A lone tryptophan sat at one end of the binding site on the probable GTP-binding protein EngB from Legionella pneumophila. From there, a largely helical surface stretched past leucines and an isoleucine to a methionine, with charged residues along its borders.

Target sequence: MPINLYSKAVFLKSAARVNQLPEDSGYEVAFAGRSNAGKSSALNCLTNNKNLARTSKTPGRTQLINLFSLDEQRRLVDLPGYGYAKVAMEVKLEWQKNLAHYLEARQCLRGLILLMDVRHPLKDLDQILVNWALHRELPVHILLTKADKLSRSEVKNAVLKVRQYYELAEHLVSVQAFSSVKKDGVEELISLLDRWYEWN

The starting design was a helical minibinder of 78 residues: MSEAEHRRRNFELLRRILALIERLREMKRRGEDTTEIEEEIDRAFKEHVDHGAGFMSEEEVDVITLELIFTVFAVLYR

Structure prediction before any mutation:
């Protein structure tokens, strides 16, 4: 069994704006996805900590950039969700601005974990983020979530379709299935993160 | 306001946003303070969202808006 270094994750801080982030040094990996793509469940599953994402949730409030320390140099970053949400359009605009601001400004960002529901991958907003990452030559790992909702063959086909969609960018884009309910795909995600964080 | 009026106003706002972005690009190249024009762009984003909702789905509005937001930050940071 691989060593899960991500179980060390502890809440560091929340930021409403990029200028409230810690020093731009070391290694960050950001998690992003549509608001209902299962990002909180995936983070809790990865870190083996059901309370991790709870510290970042406040119903009816602007979503924050949430940082979790892995060690002195390494952080997990939980970005605001995008896409459909039952909130005022001005609130959603602020979420999108903070998301894009972080992604453009943050130099210590080493890769993007982009969550998509396996049943509805590659929505237009998802593709904007992948295209942004490709333009910046930032590695993207697509996590096709809620894989427990489909048969094994349907999941396999979905993974192959998304890989084929980005085949010309396979040096930057990788794809896997994931289920927080069954805890499927956690080891593959850990292996990917171990490479991005450059652990000693 | 009718759907046709929303569409016409949104087109005008998009043209204005694109013009503001080009002006932002030139100001950035010259090392000028961009604080005021960034605020103007932000106000234009809010108007665009309001008028887009009159004839487009929320997803369509979000796609256009996020693309423009990334363009603005690319100008600011690149």
């Amino acid at each position: 069994m691989p060593i899960n270094l991500y179980s060390k994750a502890v809440f560091l801080k929340s930021a409403a704006r990029v200028n409230q982030l810690p020093e731009d040094s070391g290694y960050e990996v950001a998690f992003a996805g549509r608001s209902n793509a299962g990002k909180s469940s995936a983070l809790n599953c990865l870190t083996n900590n059901k309370n991790l994402a709870r510290t970042s949730k406040t119903p009816g409030r602007t979503q924050l950039i949430n940082l979790f320390s892995l060690d002195e140099q390494r952080r997990l970053v939980d970005l605001p969700g995008y896409g459909y949400a039952k909130v005022a359009m001005e609130v959603k605009l602020e979420w999108q601005k903070n998301l894009a601001h972080y992604l453009e400004a943050r130099q210590c960002l080493r890769g993007l974990i982009l969550l998509m529901d396996v049943r509805h991958p590659l929505k237009d907003l998802d593709q904007i983020l992948v295209n942004w990452a490709l333009h910046r030559e930032l590695p993207v790992h697509i996590l096709l979530t809620k894989a427990d909702k489909l048969s094994r063959s349907e999941v396999k086909n979905a993974v192959l379709k998304v890989r084929q969609y980005y085949e010309l960018a396979e040096h930057l884009v990788s794809v896997q299935a994931f289920s927080s309910v069954k805890k499927d795909g956690v080891e593959e995600l850990i292996s990917l993160l171990d490479r991005w964080y450059e652990w000693n | 306001m009718s759907e046709a009026e929303h569409r016409r106003r949104n087109f005008e706002l998009l043209r204005r946003i694109l013009a503001l972005i080009e002006r932002l690009r030139e100001m950035k190249r010259r090392g000028e303070d961009t604080t005021e024009i960034e605020e103007e762009i932000d106000r234009a984003f809010k108007e665009h969202v309001d008028h887009g909702a009159g004839f487009m789905s929320e997803e369509e509005v979000d796609v256009i808006t996020l693309e423009l937001i990334f363009t603005v930050f690319a100008v600011l940071y690149r």

All structures and binding effects described here came from computation, not experiment. Each candidate was made from the best design so far and compared with it. Substituted residues are always the binder's, and the residues they touched are the target's.

## Candidate 1: position 46

Leucine went in place of Lys46, a helix 2 residue that only grazed the target's Glu90 and Leu93. The calculation had no real preference, so the starting design stayed. Leucine rested against both residues, but the closer contact brought no evident advantage.

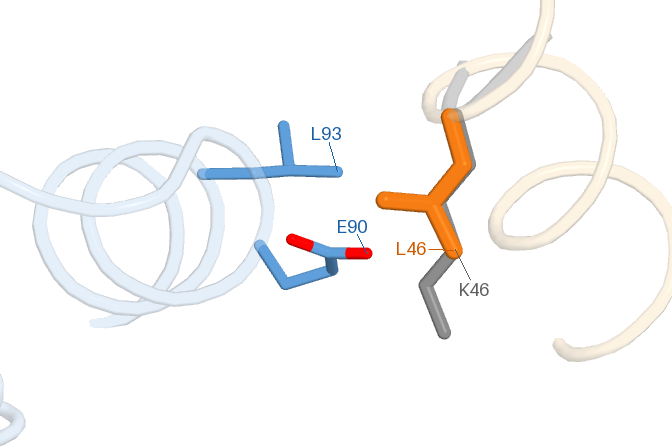
Leucine (orange) in place of Lys46 (gray), with the target's Glu90 and Leu93 (blue). These views use one predicted model apiece and draw its polar contacts as dashes; some don't hold up in repeat predictions, and the text doesn't count them.

## Candidate 2: positions 49 and 67

This candidate had asparagine in place of Val49, which met Met89 from helix 2, and glutamine in place of Glu67, which brushed Ile128 from helix 3. It came out about level and was not kept. Asparagine still met Met89, while glutamine lay against Trp132 and hydrogen-bonded to it. A new hydrogen bond need not improve a design, since its partners must give up bonds to water.

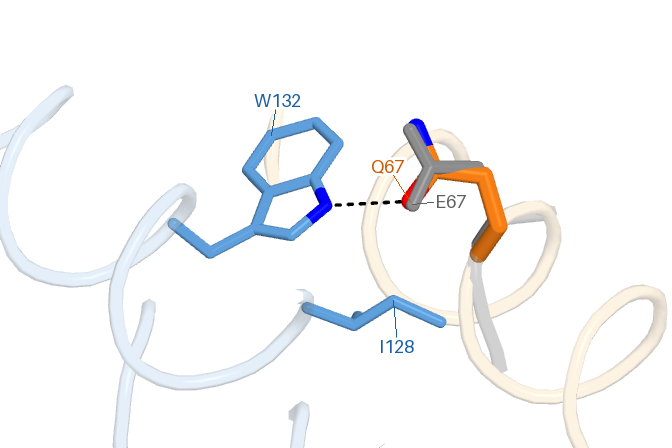
Glutamine in place of Glu67, with the target's Ile128 and Trp132.

## Candidate 3: positions 65 and 73

Helix 3 received serine in place of Thr65, which lightly touched Leu93 and Gln96, and proline in place of Phe73, which covered Lys97, Ala100, His101 and Glu104. The calculation strongly disfavored the pair. No reliable bound structure emerged, so contacts could not be read. Proline lacks the backbone hydrogen that a helix needs, making it the likelier cause.

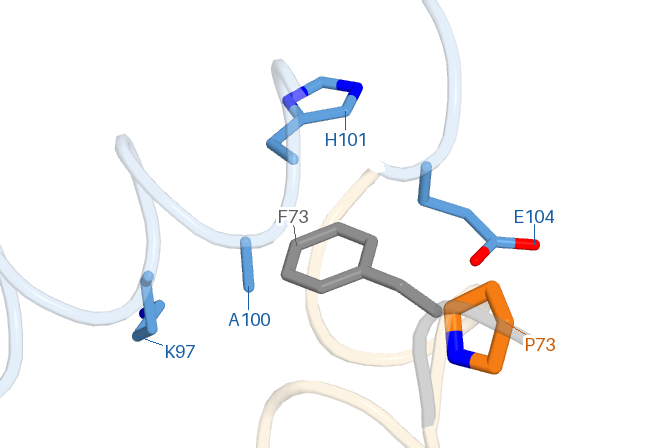
Proline in place of Phe73, with the target's Lys97, Ala100, His101 and Glu104.

## Candidate 4: positions 45 and 58

Methionine in place of Phe45, which leaned on Leu93 from helix 2, came with aspartate in place of Glu58, a helix 3 residue salt-bridged to Lys92. This combination was slightly disfavored. Methionine found no lasting contact, and the shorter aspartate lay against Tyr84 without the bridge. Either loss could have contributed.

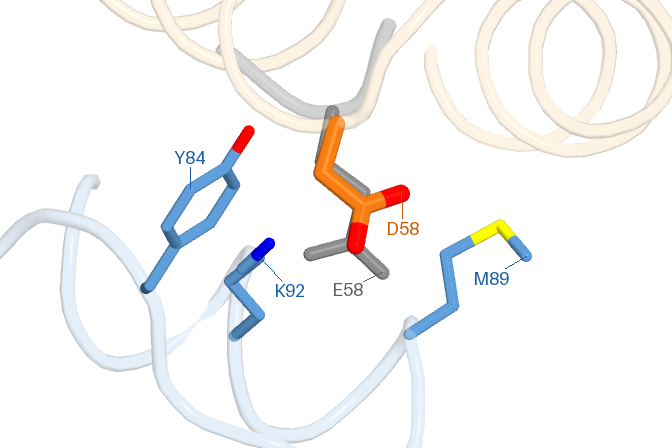
Aspartate in place of Glu58, with the target's Tyr84, Met89 and Lys92.

## Candidate 5: positions 46, 61 and 73

Leucine in place of Lys46 returned, alongside arginine in place of Val61 and glutamine in place of Phe73. Lys46 had skimmed Glu90 and Leu93, Val61 in helix 3 had no steady partner, and Phe73 had covered the patch around Ala100. The calculation disfavored the result. Leucine again met Glu90 and Leu93, arginine held no contact, and glutamine kept the patch except for Lys97. Trading a nonpolar ring for a polar amide may have been the cost, though it was not tested alone.

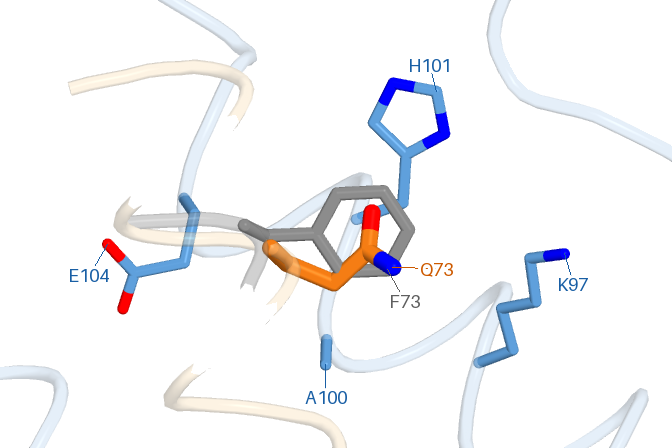
Glutamine in place of Phe73, with the target's Lys97, Ala100, His101 and Glu104.

## Candidate 6: position 77

At the end of helix 3, isoleucine stood in place of Tyr77, which had hydrogen-bonded to His101 and rested on it, Glu104 and Ala105. The substitution was disfavored. Isoleucine retained Glu104 and Ala105 but lost His101. It also branches close to the backbone, a shape that may have fitted this helix end poorly.

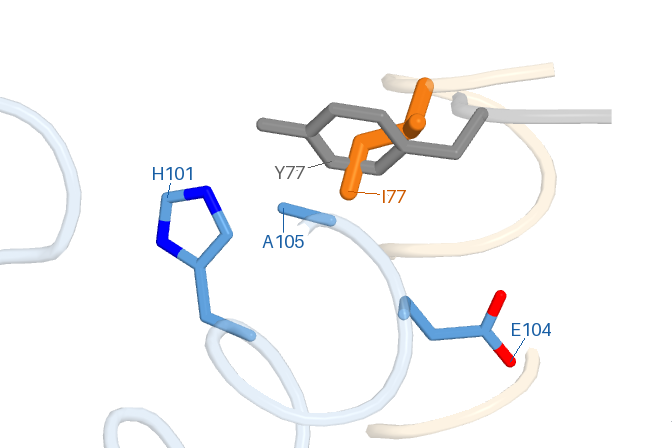
Isoleucine in place of Tyr77, with the target's His101, Glu104 and Ala105.

## Candidate 7: position 66

Serine went in place of Leu66, which nestled against Gln96, Leu125 and Ile128 from the middle of helix 3. The calculation disfavored it. Serine hydrogen-bonded to Gln96 and still touched Ile128, but no longer reached Leu125, and the binder's Phe70 came off Ile128. A small polar group probably could not replace leucine's cover of this hydrophobic patch.

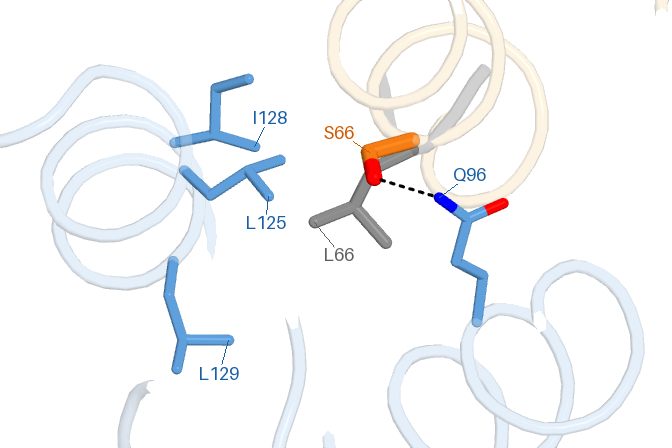
Serine in place of Leu66, with the target's Gln96, Leu125, Ile128 and Leu129.

## Candidate 8: position 77 again

Here leucine stood in place of Tyr77, the partner of His101, Glu104 and Ala105. It was neither favored nor disfavored, and tyrosine stayed. Like isoleucine, leucine kept Glu104 and Ala105 and lost His101, so the missing hydrogen bond could not alone explain candidate 6. Leucine's greater ease in a helix may have made the difference.

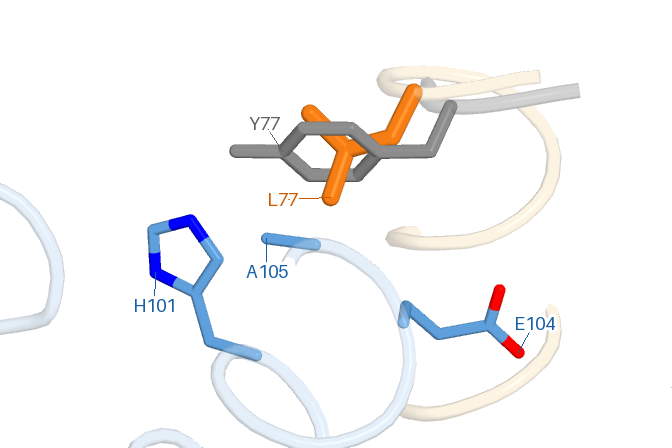
Leucine in place of Tyr77, with the target's His101, Glu104 and Ala105.

## Candidate 9: positions 63, 69 and 73

Helix 3 took isoleucine in place of Val63, tyrosine in place of Ile69 and proline in place of Phe73. Val63 had touched Asp124, Leu125 and Ile128, Ile69 had met Gln96 and Lys97, and Phe73 had lain over the Ala100 patch. The set was heavily disfavored by the calculation. Ile63 lost Ile128, Tyr69 exchanged Gln96 for a hydrogen-bonded contact with His101, and Pro73 lost Lys97. As in candidate 3, helix distortion by proline was the leading suspect.

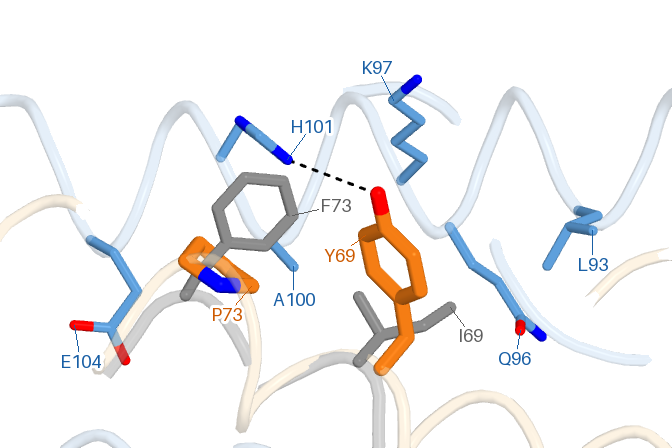
Proline in place of Phe73 and tyrosine in place of Ile69, with the target's Leu93, Gln96, Lys97, Ala100, His101 and Glu104.

## Candidate 10: position 63

Alanine went in place of Val63, which sat against Asp124, Leu125 and Ile128. The calculation was essentially indifferent, and valine remained. Alanine hardly reached those residues, suggesting that bulk here mattered little or that new hydrogen bonds elsewhere, to Gln96 and Trp132, compensated.

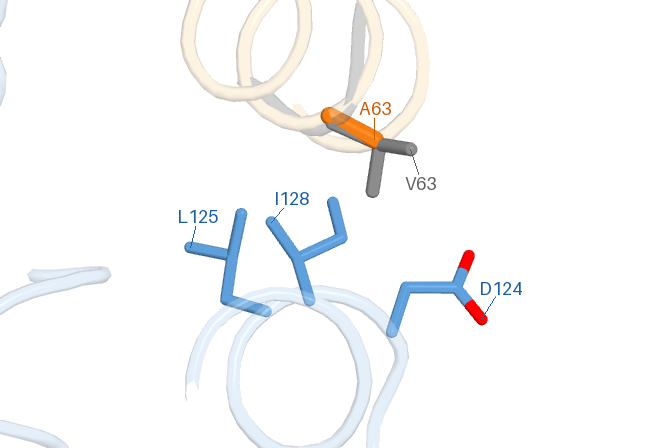
Alanine in place of Val63, with the target's Asp124, Leu125 and Ile128.

## Candidate 11: positions 65, 73 and 74

This candidate combined serine in place of Thr65, methionine in place of Phe73 and glycine in place of Ala74. Phe73 had covered the Ala100 patch, whereas Thr65 had only brushed Leu93 and Gln96, and Ala74 Glu104. Together the substitutions were disfavored. Serine hydrogen-bonded to Gln96, methionine kept the ring's partners, and glycine still grazed Glu104. Glycine may have loosened helix 3, and the binder's Arg78 lost its bridge to Glu104, but no cause was isolated.

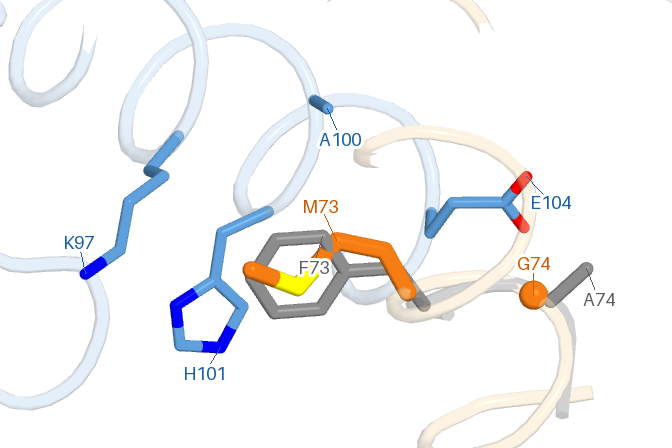
Methionine in place of Phe73 and glycine in place of Ala74, with the target's Lys97, Ala100, His101 and Glu104.

## Candidate 12: position 73

The only substitution was leucine in place of Phe73, which had spanned Lys97, Ala100, His101 and Glu104. The calculation rated the two about equally, leaving the starting design as the best design so far. Leucine held all those partners but Lys97. Apparently a helix-friendly hydrophobic side chain could serve here without being aromatic.

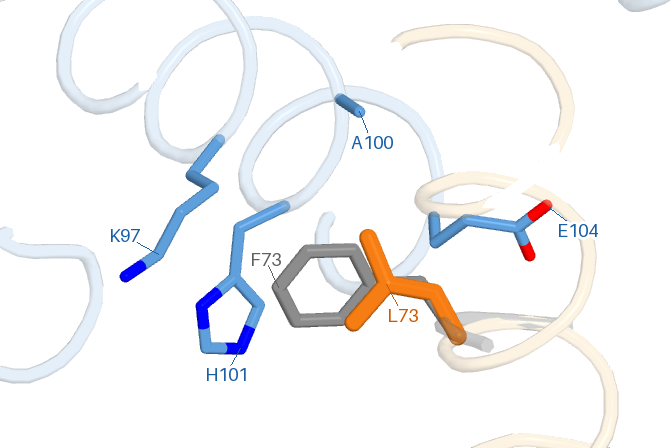
Leucine in place of Phe73, with the target's Lys97, Ala100, His101 and Glu104.

## Candidate 13: position 69

Phenylalanine went in place of Ile69, which lay against Gln96 and Lys97. Slightly favored by the calculation, this became the best design so far. The ring kept both contacts and reached Leu93, as the binder's Val49 now did too. Fuller cover of that leucine probably supplied the small gain.

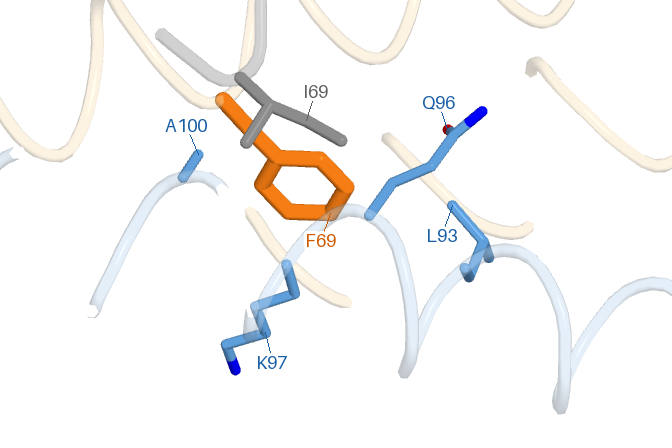
Phenylalanine in place of Ile69, with the target's Leu93, Gln96, Lys97 and Ala100.

## Candidate 14: positions 45 and 67

Isoleucine in place of Phe45 accompanied asparagine in place of Glu67. In the best design so far, Phe45 just skimmed Leu93 and Glu67 rested on Ile128. The calculation favored the pair, and both were carried forward. Isoleucine likewise skimmed Leu93, while asparagine kept Ile128 and hydrogen-bonded to Trp132. Glutamine had formed such a bond without benefit in candidate 2, so the contacts did not clearly explain the gain, and neither substitution could claim it alone.

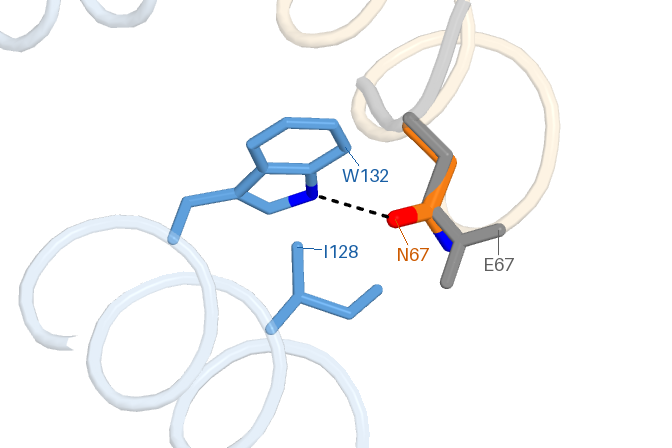
Asparagine in place of Glu67, with the target's Ile128 and Trp132.

## Candidate 15: positions 62, 67 and 69

Helix 3 received lysine in place of Asp62, methionine in place of Asn67 and isoleucine in place of Phe69. Asp62 had salt-bridged to Lys92, hydrogen-bonded to Gln96 and touched Leu125. Asn67 had engaged Ile128 and Trp132, and Phe69 had covered Leu93, Gln96 and Lys97.

By a wide margin, the calculation disfavored this candidate, and it was dropped. Lys62 hydrogen-bonded to the backbone of Gly83 but brought positive charge beside Lys92. Met67 lost the Trp132 bond, and Ile69 lost Leu93. Turning attraction into repulsion was plausibly the largest cost, although the effects were not separated.

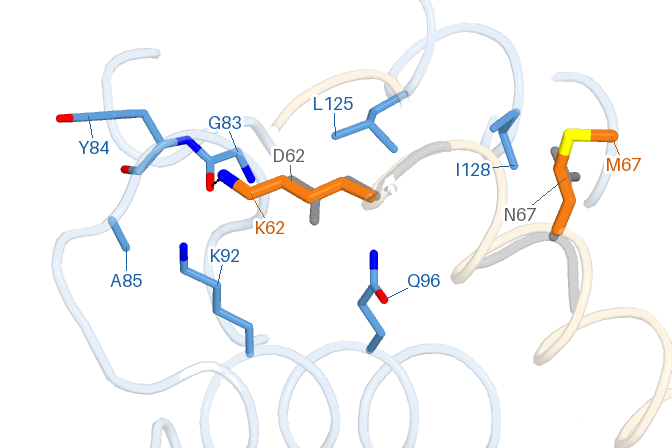
Lysine in place of Asp62 and methionine in place of Asn67, with the target's Gly83, Tyr84, Ala85, Lys92, Gln96, Leu125 and Ile128.

## Candidate 16: positions 46, 49 and 50

Helix 2 took leucine in place of Lys46, alanine in place of Val49 and glutamine in place of Asp50. Lys46 by now formed a salt bridge with Glu90, Val49 touched Met89 and Leu93, and Asp50 touched Met89. The calculation slightly favored the set, which was kept. Leucine spread across Met89, Glu90 and Leu93, while alanine and glutamine met Met89. Leucine alone had made little difference earlier, so the gain may have depended on its new neighbors or on removing negative charge near Glu90.

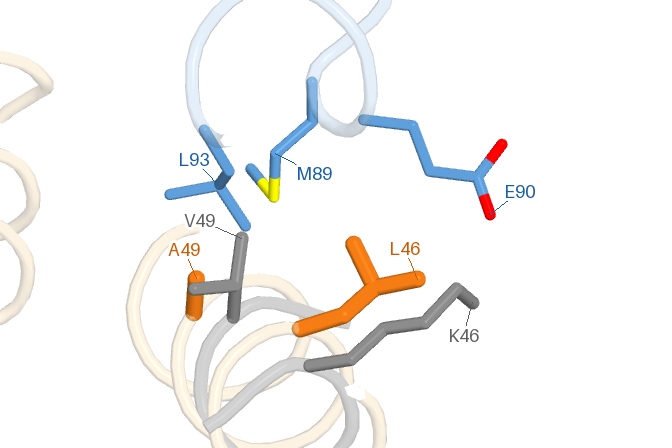
Leucine in place of Lys46 and alanine in place of Val49, with the target's Met89, Glu90 and Leu93.

## What the predictions favored

Candidate 16 was the best overall, strongly favored by the calculation over the start. It carried the new residues Ile45, Leu46, Ala49, Gln50, Asn67 and Phe69, and its interface was confidently predicted.

Final sequence: MSEAEHRRRNFELLRRILALIERLREMKRRGEDTTEIEEEIDRAILEHAQHGAGFMSEEEVDVITLNLFFTVFAVLYR

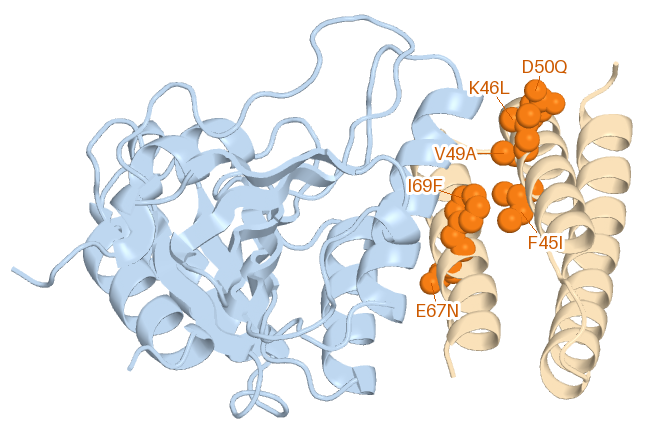
The final complex, with the target pale blue, the binder pale orange and side chains that differ from the start as orange spheres.

The predictions favored a hydrophobic face on binder helix 3: leucine at 66 against the target's Leu125 and Ile128, phenylalanine at 69 reaching Leu93, phenylalanine or leucine at 73 over Ala100, and tyrosine or leucine at 77 by Ala105. The binder's Phe70 lay against Leu103, Ile128 and Trp132 but was never varied. On helix 2, Leu46, Ala49 and Gln50 together suited the target's Met89.

Around this core, the favored design offered acids to the target's basic residues: Asp42 to Lys97, Glu58 and Asp62 to Lys92, and Glu59 to Arg34. The binder's Asn67 was favored jointly with Ile45, though its bond to Trp132 was absent from the final model.

The predictions argued against serine at 66 and isoleucine at 77. On the less direct evidence of combined substitutions, they also argued against positive charge at 62, glutamine at 73, glycine at 74 and, especially, proline at 73, within the helix that carried most of the interface.